Scientist: The target here is the RsbT co-antagonist protein RsbRD N-terminal domain-containing protein, a bacterial protein. What stands out at its binding site?

Colleague: A phenylalanine in a loop, within a site that is otherwise mostly helix. Several parts of the binder converge on it.

Scientist: These are the two chains, with residues numbered along each.
Target sequence: MTLRDLLQEKKTAIVERWLEDILATYASDASSFLRRERDPFANPVSHAFRVGTRAIFENIVEGLDADTVCRHLNEIIKIRAIQDFSPSRAVSFVFLLKKAIRTELGNDIEDRQLSKELAEIDTDIDQIALFAFDIYSRCREQVYELRVNEVKRSVSALMGRFTGNDSDPESLPGPSGGNKSSGNPKPDSLPRLSDDDGLSGDSSSVRGGKK
Starting binder, a 94-residue minibinder: MSDLFIKSREKIRELIKKDREYLRYVLKSQLEFFKEMGVNLDDPEDRVFFYFYFPFSDEAQKRFSKAFDENGSEDEVVDLLIELLVEKVKKEEE

Predicted starting complex, target first:
Amino acid sequence: MTLRDLLQEKKTAIVERWLEDILATYASDASSFLRRERDPFANPVSHAFRVGTRAIFENIVEGLDADTVCRHLNEIIKIRAIQDFSPSRAVSFVFLLKKAIRTELGNDIEDRQLSKELAEIDTDIDQIALFAFDIYSRCREQVYELRVNEVKRSVSALMGRFTGNDSDPESLPGPSGGNKSSGNPKPDSLPRLSDDDGLSGDSSSVRGGKK
Amino acid sequence: MSDLFIKSREKIRELIKKDREYLRYVLKSQLEFFKEMGVNLDDPEDRVFFYFYFPFSDEAQKRFSKAFDENGSEDEVVDLLIELLVEKVKKEEE
């Protein structure tokens, strides 16, 4: 029996373990939500993880198709990129598959022939991790662009209030009374996540500061 | 998630016509995802993750930013989401 035959036999157990290990990387409340709602329309995140882990594993066993793998990686990494994860934490879920395989193979990994074949699977997993890094980088570029646009919107709104943009005269209490014309939004009091001196601030990761 | 929305367009059309209450439940569940992931939509730095995940036009982003800046309720955000989905479905039927 080849390693690929054994992996096919254990597919459901390996994929379920890999999925559980991925969900365990989330805080308790988030992981509970991801497990709770099974409607793929109401919980598309959990659906992307379940479908993606199965499809990626099948592609490793049956022959790697980069386009198919990257399509599923993209759906998973979009989720990981909106987390406050470091780049390495965001993509490291791929390496959890190595652990899931070894756990389910158990003592079979002590066989020299199976161990040699498993090294070839590890190489495929490493390639998938490199694809995941490329996808993550593109997702973060998109997030950065959206962040710049959101800042531009805030600046334009403030400049309109100060430059006498068609503001309602009735909403301007006495002109020297100042900032009452802006009365809804809190001034720039929104905290920056990256400069908390919490558990992760000493390594100056992207924005993973507070926990 | 944006890909799942695209692939589910026929389901969205069905829900708009037949079951607005279920559609509302679905959208609230998707917003709960952001809350459970620690995304604070009242914070502009976090809000962009919502725009990244949903396929918003620049005009739709302006409308959502305004709603969040004015302390819009979850129901107001869901109302806005439904409005945008209805507009999109009407355009595609033409």

Colleague: That phenylalanine is the target's Phe41. In the starting model, the binder's Ser8, Lys11 and Val26 pack against it, and Gln30 hydrogen-bonds to its backbone. Further along, the binder's Phe49 and Phe52 lie against a greasy patch around the target's Ile82 and Val143. The structures and the outcomes are both computed, by prediction and interface scoring, not measured; real binding is unknown.

Scientist: So each mutant is compared with the parent, the best design so far. Take M37V on helix 3 with V48R and F49M on helix 4. What is the expected outcome?

Colleague: Predicted binding is much worse, so the parent stays. Met49 touches only the target's Ile82, where Phe49 also reached Val143 and Arg207. Val37 keeps Met37's contacts with Tyr26 and Gln83. Arg48 gains a salt bridge with the target's Glu150 but crowds Arg147, and that clash of like charges may be part of the cost.

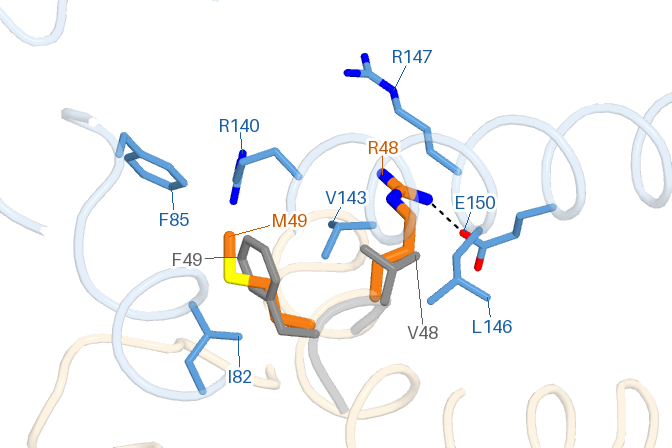
F49M and V48R beside the target's Ile82, Val143, Arg147 and Glu150, with the old side chain gray, the new one orange and the target's residues blue. In every panel, a dashed line is a polar contact in that particular model; the text follows the consensus of the predictions, so the two can differ.

Scientist: True or false: L4I on helix 1, S29T on helix 3 and D46E on helix 4 together strengthen binding.

Colleague: False; predicted binding is about the same, and the parent stays. Ile4 loses Leu4's contact with the target's Pro44. Thr29 gives up Ser29's hydrogen bond to the backbone of Ala42, but packs on Phe33 as well as Ala42. That extra contact from a slightly larger side chain may offset the lost bond. Residue 46 has no firm contact either way.

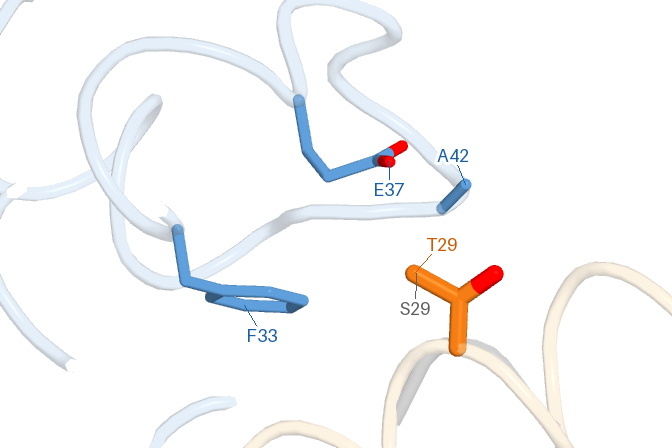
S29T beside the target's Phe33, Glu37 and Ala42.

Scientist: Does pairing F49V with Q61E, on helix 5, compromise binding?

Colleague: Yes, the prediction is worse, and the parent stays. Val49 keeps only Ile82, and Glu61 loses Gln61's hydrogen bond and packing with the target's Arg153. Arg47's salt bridge with Glu150 goes too. Valine's smaller size probably leaves the patch less covered, though the two replacements can't be separated.

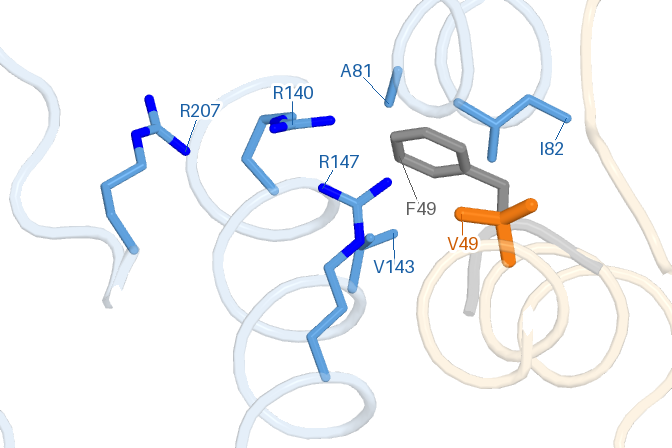
F49V beside the target's Ala81, Ile82, Val143 and Arg207.

Scientist: What is expected from Y22K and E32W on helix 3, plus D43I in the following loop?

Colleague: Likely weaker binding than the parent, which stays. Lys22 turns Tyr22's hydrogen bond with the target's Asp39 into a salt bridge. Trp32 packs on Asp29 and Phe33 but abandons Glu32's salt bridge with Arg36. Residue 43 touches nothing before or after. Nearby, Ser29 loses its hold on Ala42. The contacts don't show which replacement costs most.

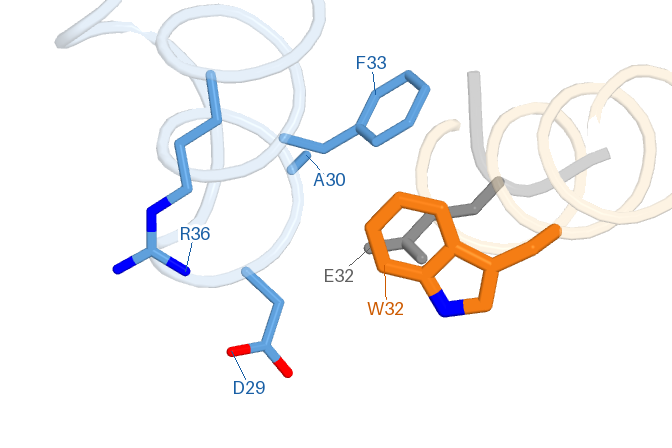
E32W beside the target's Asp29, Ala30, Phe33 and Arg36.

Scientist: True or false: S2N near the start of the chain, K11E on helix 2 and E45P on helix 4 improve binding.

Colleague: False; binding is predicted to be far weaker, so the parent stays. Yet Glu11 still packs on the target's Phe41, and residue 45 still hydrogen-bonds to Arg147 through its backbone. Asn2 has no steady contact. Asp3 loses Glu75 and Val26 loses Ala42, but those losses hardly explain so large a drop.

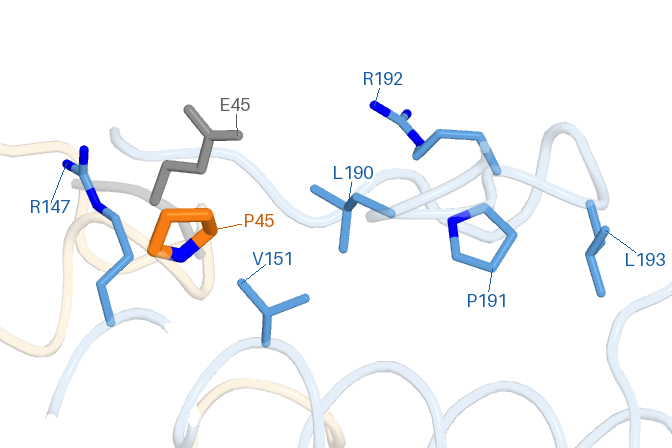
E45P beside the target's Arg147, Val151 and Pro191.

Scientist: Do D3E and I6F on helix 1, with S57P in the loop before helix 5, compromise binding?

Colleague: No, predicted binding improves, and this mutant becomes the parent. The edited sites don't show why: Glu3 loses Asp3's salt bridge with the target's Lys78 and still sits near the like-charged Glu75, while Phe6 and Pro57 touch nothing on the target. The pose shifts, though. Leu4 now reaches Ala48, Arg47 packs on Glu150 and Phe49 meets Gln83, so the benefit may be indirect.

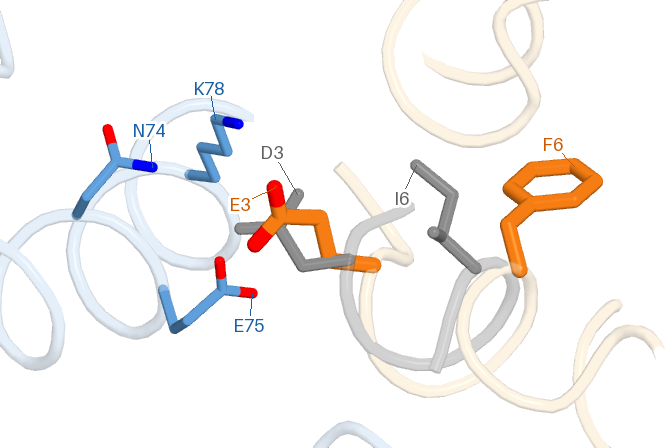
D3E and I6F beside the target's Asn74, Glu75 and Lys78.

Scientist: On that new parent, what is the expected outcome of E3G, Y25K on helix 3 and S65A on helix 5?

Colleague: Much weaker predicted binding; the parent stays. Gly3 hardly meets the target's Glu75, and Lys25 loses Tyr25's already marginal contact with Asp39 and Ala42. Ala65 has no polar group to replace Ser65's hydrogen bond with Glu150, which is probably part of the loss. Ile12 and Leu15 also come away from Phe41.

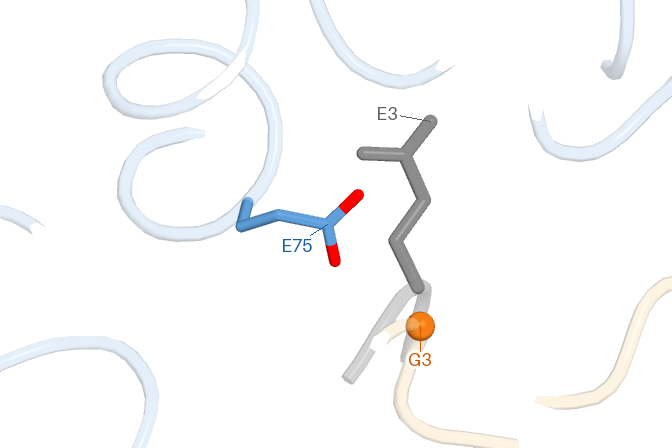
E3G beside the target's Glu75.

Scientist: True or false: F34S on helix 3, with D46H and F52L on helix 4, strengthens binding.

Colleague: False; the prediction is far worse, and the parent stays. No docked arrangement can be trusted, so the new contacts can't be read. In the parent, Phe34 packs on the target's Ile82, Asp46 sits near like-charged Asp84, and Phe52 covers Lys78, Ala81, Cys139, Gln142, Val143 and Leu146. Losing two aromatic rings from greasy contacts is a likely factor.

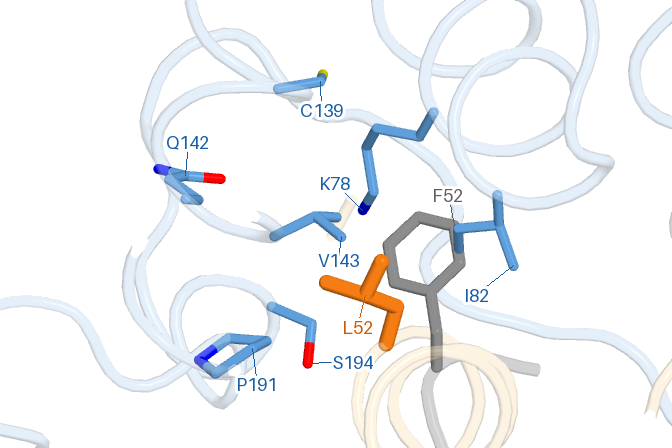
F52L beside the target's Lys78, Ile82, Cys139 and Val143.

Scientist: Does L4I with Q30F, on helix 3, compromise binding?

Colleague: Yes, severely by prediction, so the parent stays. Ile4 touches the target's His47 instead of Pro44 and Ala48. Phe30 keeps Pro44 but can't replace Gln30's side-chain hydrogen bond to the backbone of Phe41. Ser29 loses Ala42 as well. L4I sat in an earlier mutant that held level, so Q30F is the stronger suspect, though not proven.

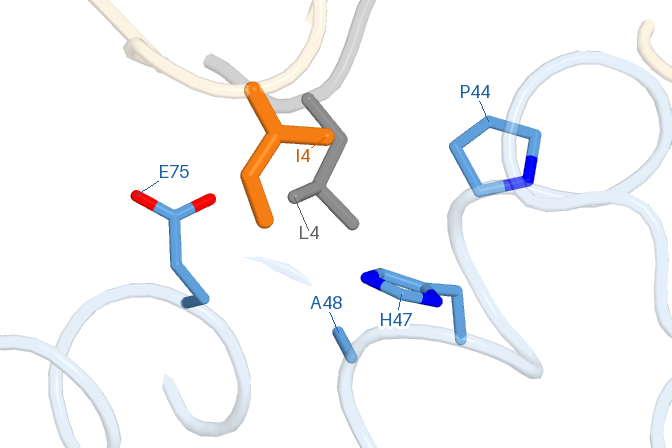
L4I beside the target's Pro44, His47, Ala48 and Glu75.

Scientist: What is expected from E3D and F5Y on helix 1, with R47F on helix 4?

Colleague: Binding is predicted to be much poorer than the parent's, and the parent stays. Again the model gives no reliable docking. Before the change, Glu3 lies near the target's Glu75, Phe5 packs on Phe41, and Arg47 forms a salt bridge with Glu150. Phenylalanine has no charge to answer Glu150, which plausibly hurts.

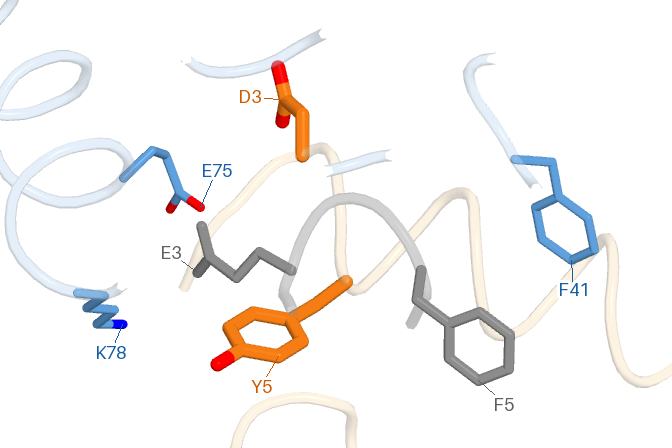
F5Y and E3D beside the target's Phe41, Glu75 and Lys78.

Scientist: True or false: L4E, E36I on helix 3 and V48N make a stronger binder.

Colleague: False; predicted binding falls sharply, and the parent stays. Ile36 packs on the target's Asp29, Ala30 and Phe33, and Asn48 keeps Val48's contacts with Leu146 and Arg147. But Glu4 loses Pro44 and Ala48, and Ile12 and Leu15 leave Phe41. A charged side chain in Leu4's greasy spot is a likely contributor.

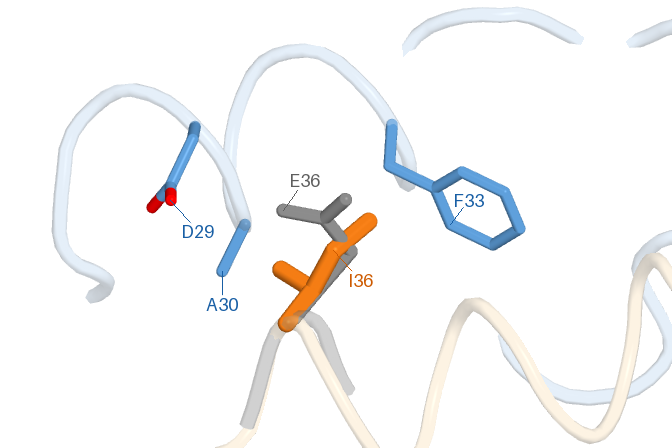
E36I beside the target's Asp29, Ala30 and Phe33.

Scientist: Does E36L with V48G compromise binding?

Colleague: No, the prediction improves, and this mutant becomes the parent. Glu36 sat close to the target's Asp29, like charge against like. Leu36 removes that conflict and packs on Asp29, Ala30 and Phe33, a reasonable source of the gain. Gly48 makes only marginal contact, but Tyr25 now hydrogen-bonds to Glu37 and Tyr51 to Glu150. The shares of the two replacements remain unknown.

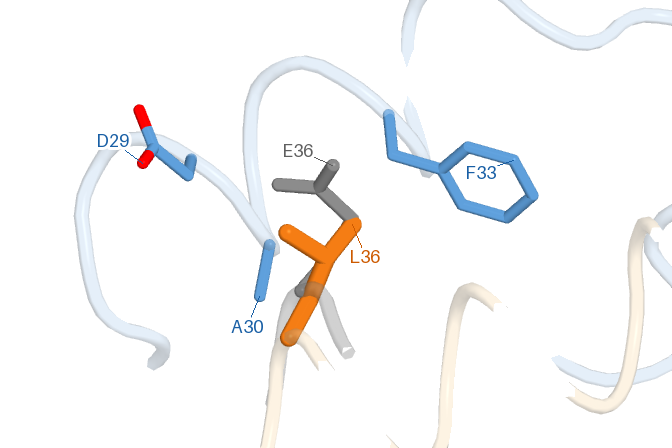
E36L beside the target's Asp29, Ala30 and Phe33.

Scientist: From this parent, what is the expected outcome of E45R, F49K and D58P, the last on helix 5?

Colleague: Comparable predicted binding, so the parent stays. That is surprising. Arg45 faces the target's like-charged Arg147, Lys49 keeps only Ile82 from Phe49's wide set of contacts, and Pro58 loses Asp58's salt bridge with Arg153. The contacts alone would suggest a loss.

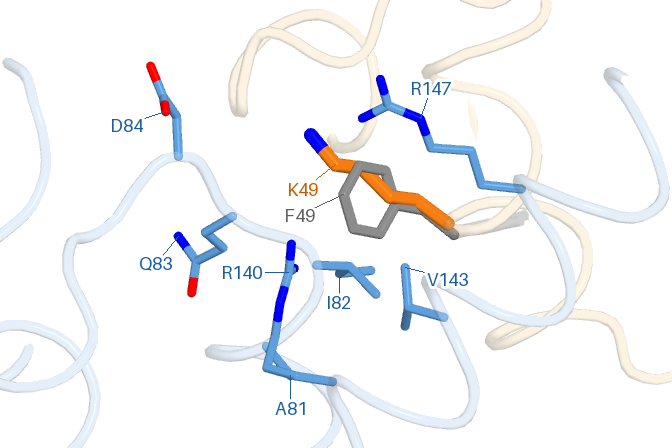
F49K beside the target's Ala81, Ile82, Gln83 and Val143.

Scientist: True or false: F5L, E45R and Y53L, on helix 4, improve binding.

Colleague: False; binding is predicted to weaken, and the parent stays. Leu5 grazes the target's Phe41 just as Phe5 did. Arg45 keeps the backbone hydrogen bond to Arg147 and packs on Val151, while Leu53 holds Ile82 and adds Lys78. Phe49 loses Ala81 and Gln83, but no clear culprit emerges.

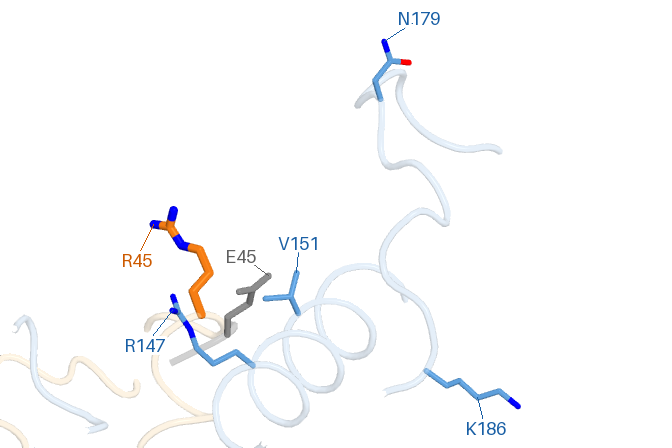
E45R beside the target's Arg147, Val151, Asn179 and Lys186.

Scientist: Do K11V and E14Y on helix 2, with F52H, compromise binding?

Colleague: Yes, badly, according to the prediction; the parent stays. The docking is too uncertain to read new contacts. In the parent, Lys11 packs on the target's Phe41, Glu14 touches nothing, and Phe52 fills the patch from Lys78 to Leu146. Histidine is smaller and more polar than phenylalanine, so it probably suits that patch less.

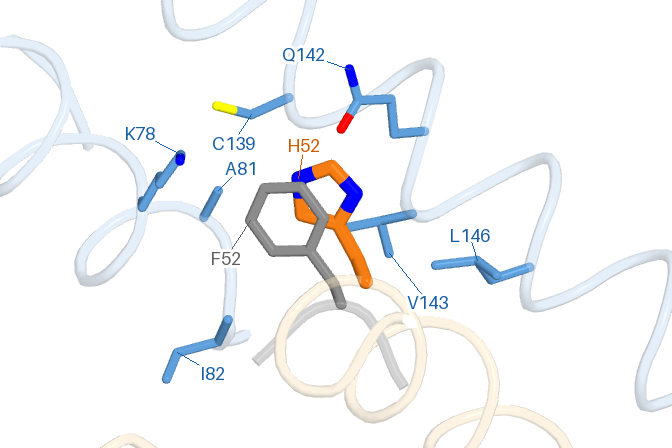
F52H beside the target's Lys78, Ile82, Cys139, Val143 and Leu146.

Scientist: What is expected from L4W, Y25H and R47Y?

Colleague: Far weaker binding than the parent, by prediction, so the parent stays. Trp4 moves onto the target's Phe41 and Pro44, giving up Leu4's contacts with Ala48, Glu75 and Ile79. His25 loses Tyr25's hydrogen bond to Glu37. Tyr47 makes no steady contact, and the missing positive charge opposite Glu150 probably contributes.

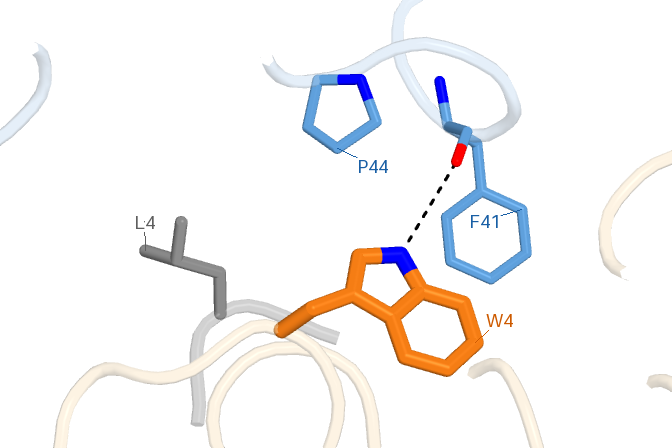
L4W beside the target's Phe41 and Pro44.

Scientist: True or false: F52H with D58P strengthens binding.

Colleague: False; predicted binding is weaker, and the parent stays. His52 keeps only the target's Cys139 and Val143, consistent with a smaller, more polar ring covering less of the patch. Pro58 loses the salt bridge with Arg153, but D58P was also in a mutant that held level. That points towards F52H without proving it.

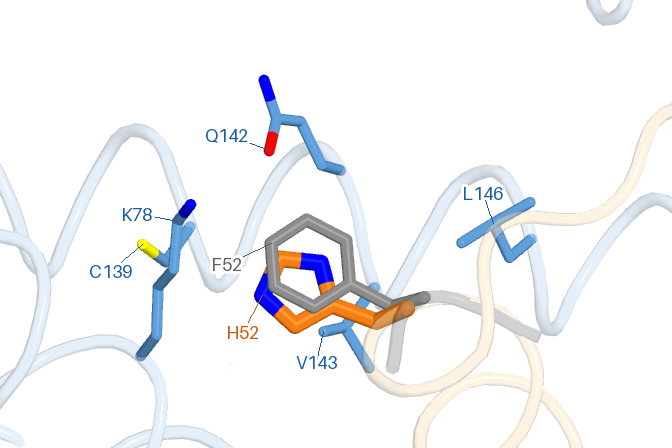
F52H beside the target's Lys78, Cys139, Gln142, Val143 and Leu146.

Scientist: Does K11V with K62E, on helix 5, compromise binding?

Colleague: Yes, the prediction is worse, and the parent stays. Val11 still packs on the target's Phe41, and Glu62 still packs on Arg153, where its charge should suit. Yet Asp58 loses its salt bridge with Arg153, and Leu4 loses Glu75. The contacts don't reveal which replacement matters more.

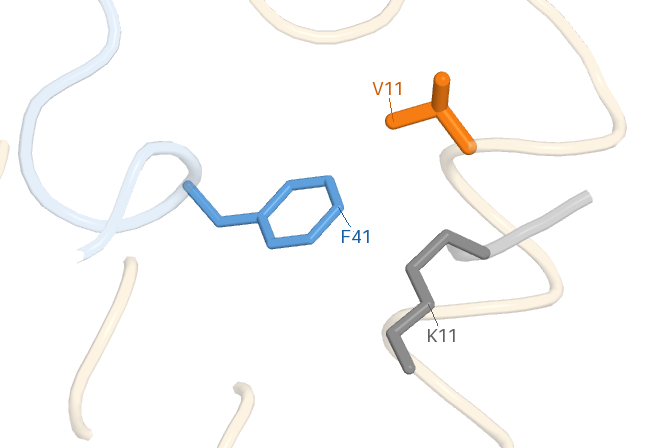
K11V beside the target's Phe41.

Scientist: Which design is the overall best, then?

Colleague: The parent carrying D3E, I6F, E36L, V48G and S57P, predicted to bind far better than the start.
Best design: MSELFFKSREKIRELIKKDREYLRYVLKSQLEFFKLMGVNLDDPEDRGFFYFYFPFPDEAQKRFSKAFDENGSEDEVVDLLIELLVEKVKKEEE

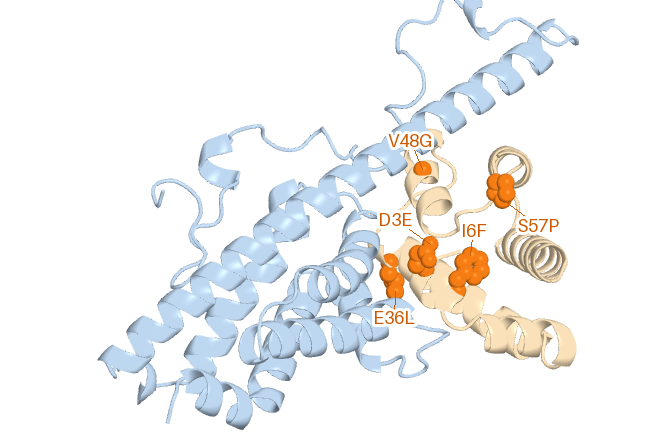
The whole final complex, with the target pale blue, the binder pale orange and the side chains that differ from the start shown as orange spheres.

Scientist: What does this target want from a binder?

Colleague: The predictions favor a greasy stretch on helix 3, with Leu36 against the target's Asp29, Ala30 and Phe33, and no negative charge near Asp29. Next to it, Ser29 and Gln30 should stay able to hydrogen-bond to the backbones of Ala42 and Phe41, though threonine at 29 was tolerated in one set.

On helix 4, position 52 wants a phenylalanine over the patch from Lys78 to Leu146; every set with leucine or histidine there did worse. Position 47 wants a positive charge facing Glu150, since both sets with an aromatic there fell far behind. Position 48 seems to suit something small: glycine came with a gain, arginine and asparagine with large losses. Position 49 is less clear. Phenylalanine covers the most surface, and the sets with methionine or valine lost ground, but one with lysine held level.

Scientist: And the edges?

Colleague: On helix 1, position 4 favors leucine; glutamate and tryptophan both appeared in much weaker sets, and isoleucine gave mixed results. On helix 3, Tyr25 looks worth keeping opposite Glu37 and Ala42. On helix 5, Ser65 can hydrogen-bond to Glu150 and Asp58 can pair with Arg153, though losing Asp58 was tolerated once. Avoid polar or undersized side chains in the greasy patch, and like charges facing each other. Most of these replacements came in groups, so these are leanings, not rules.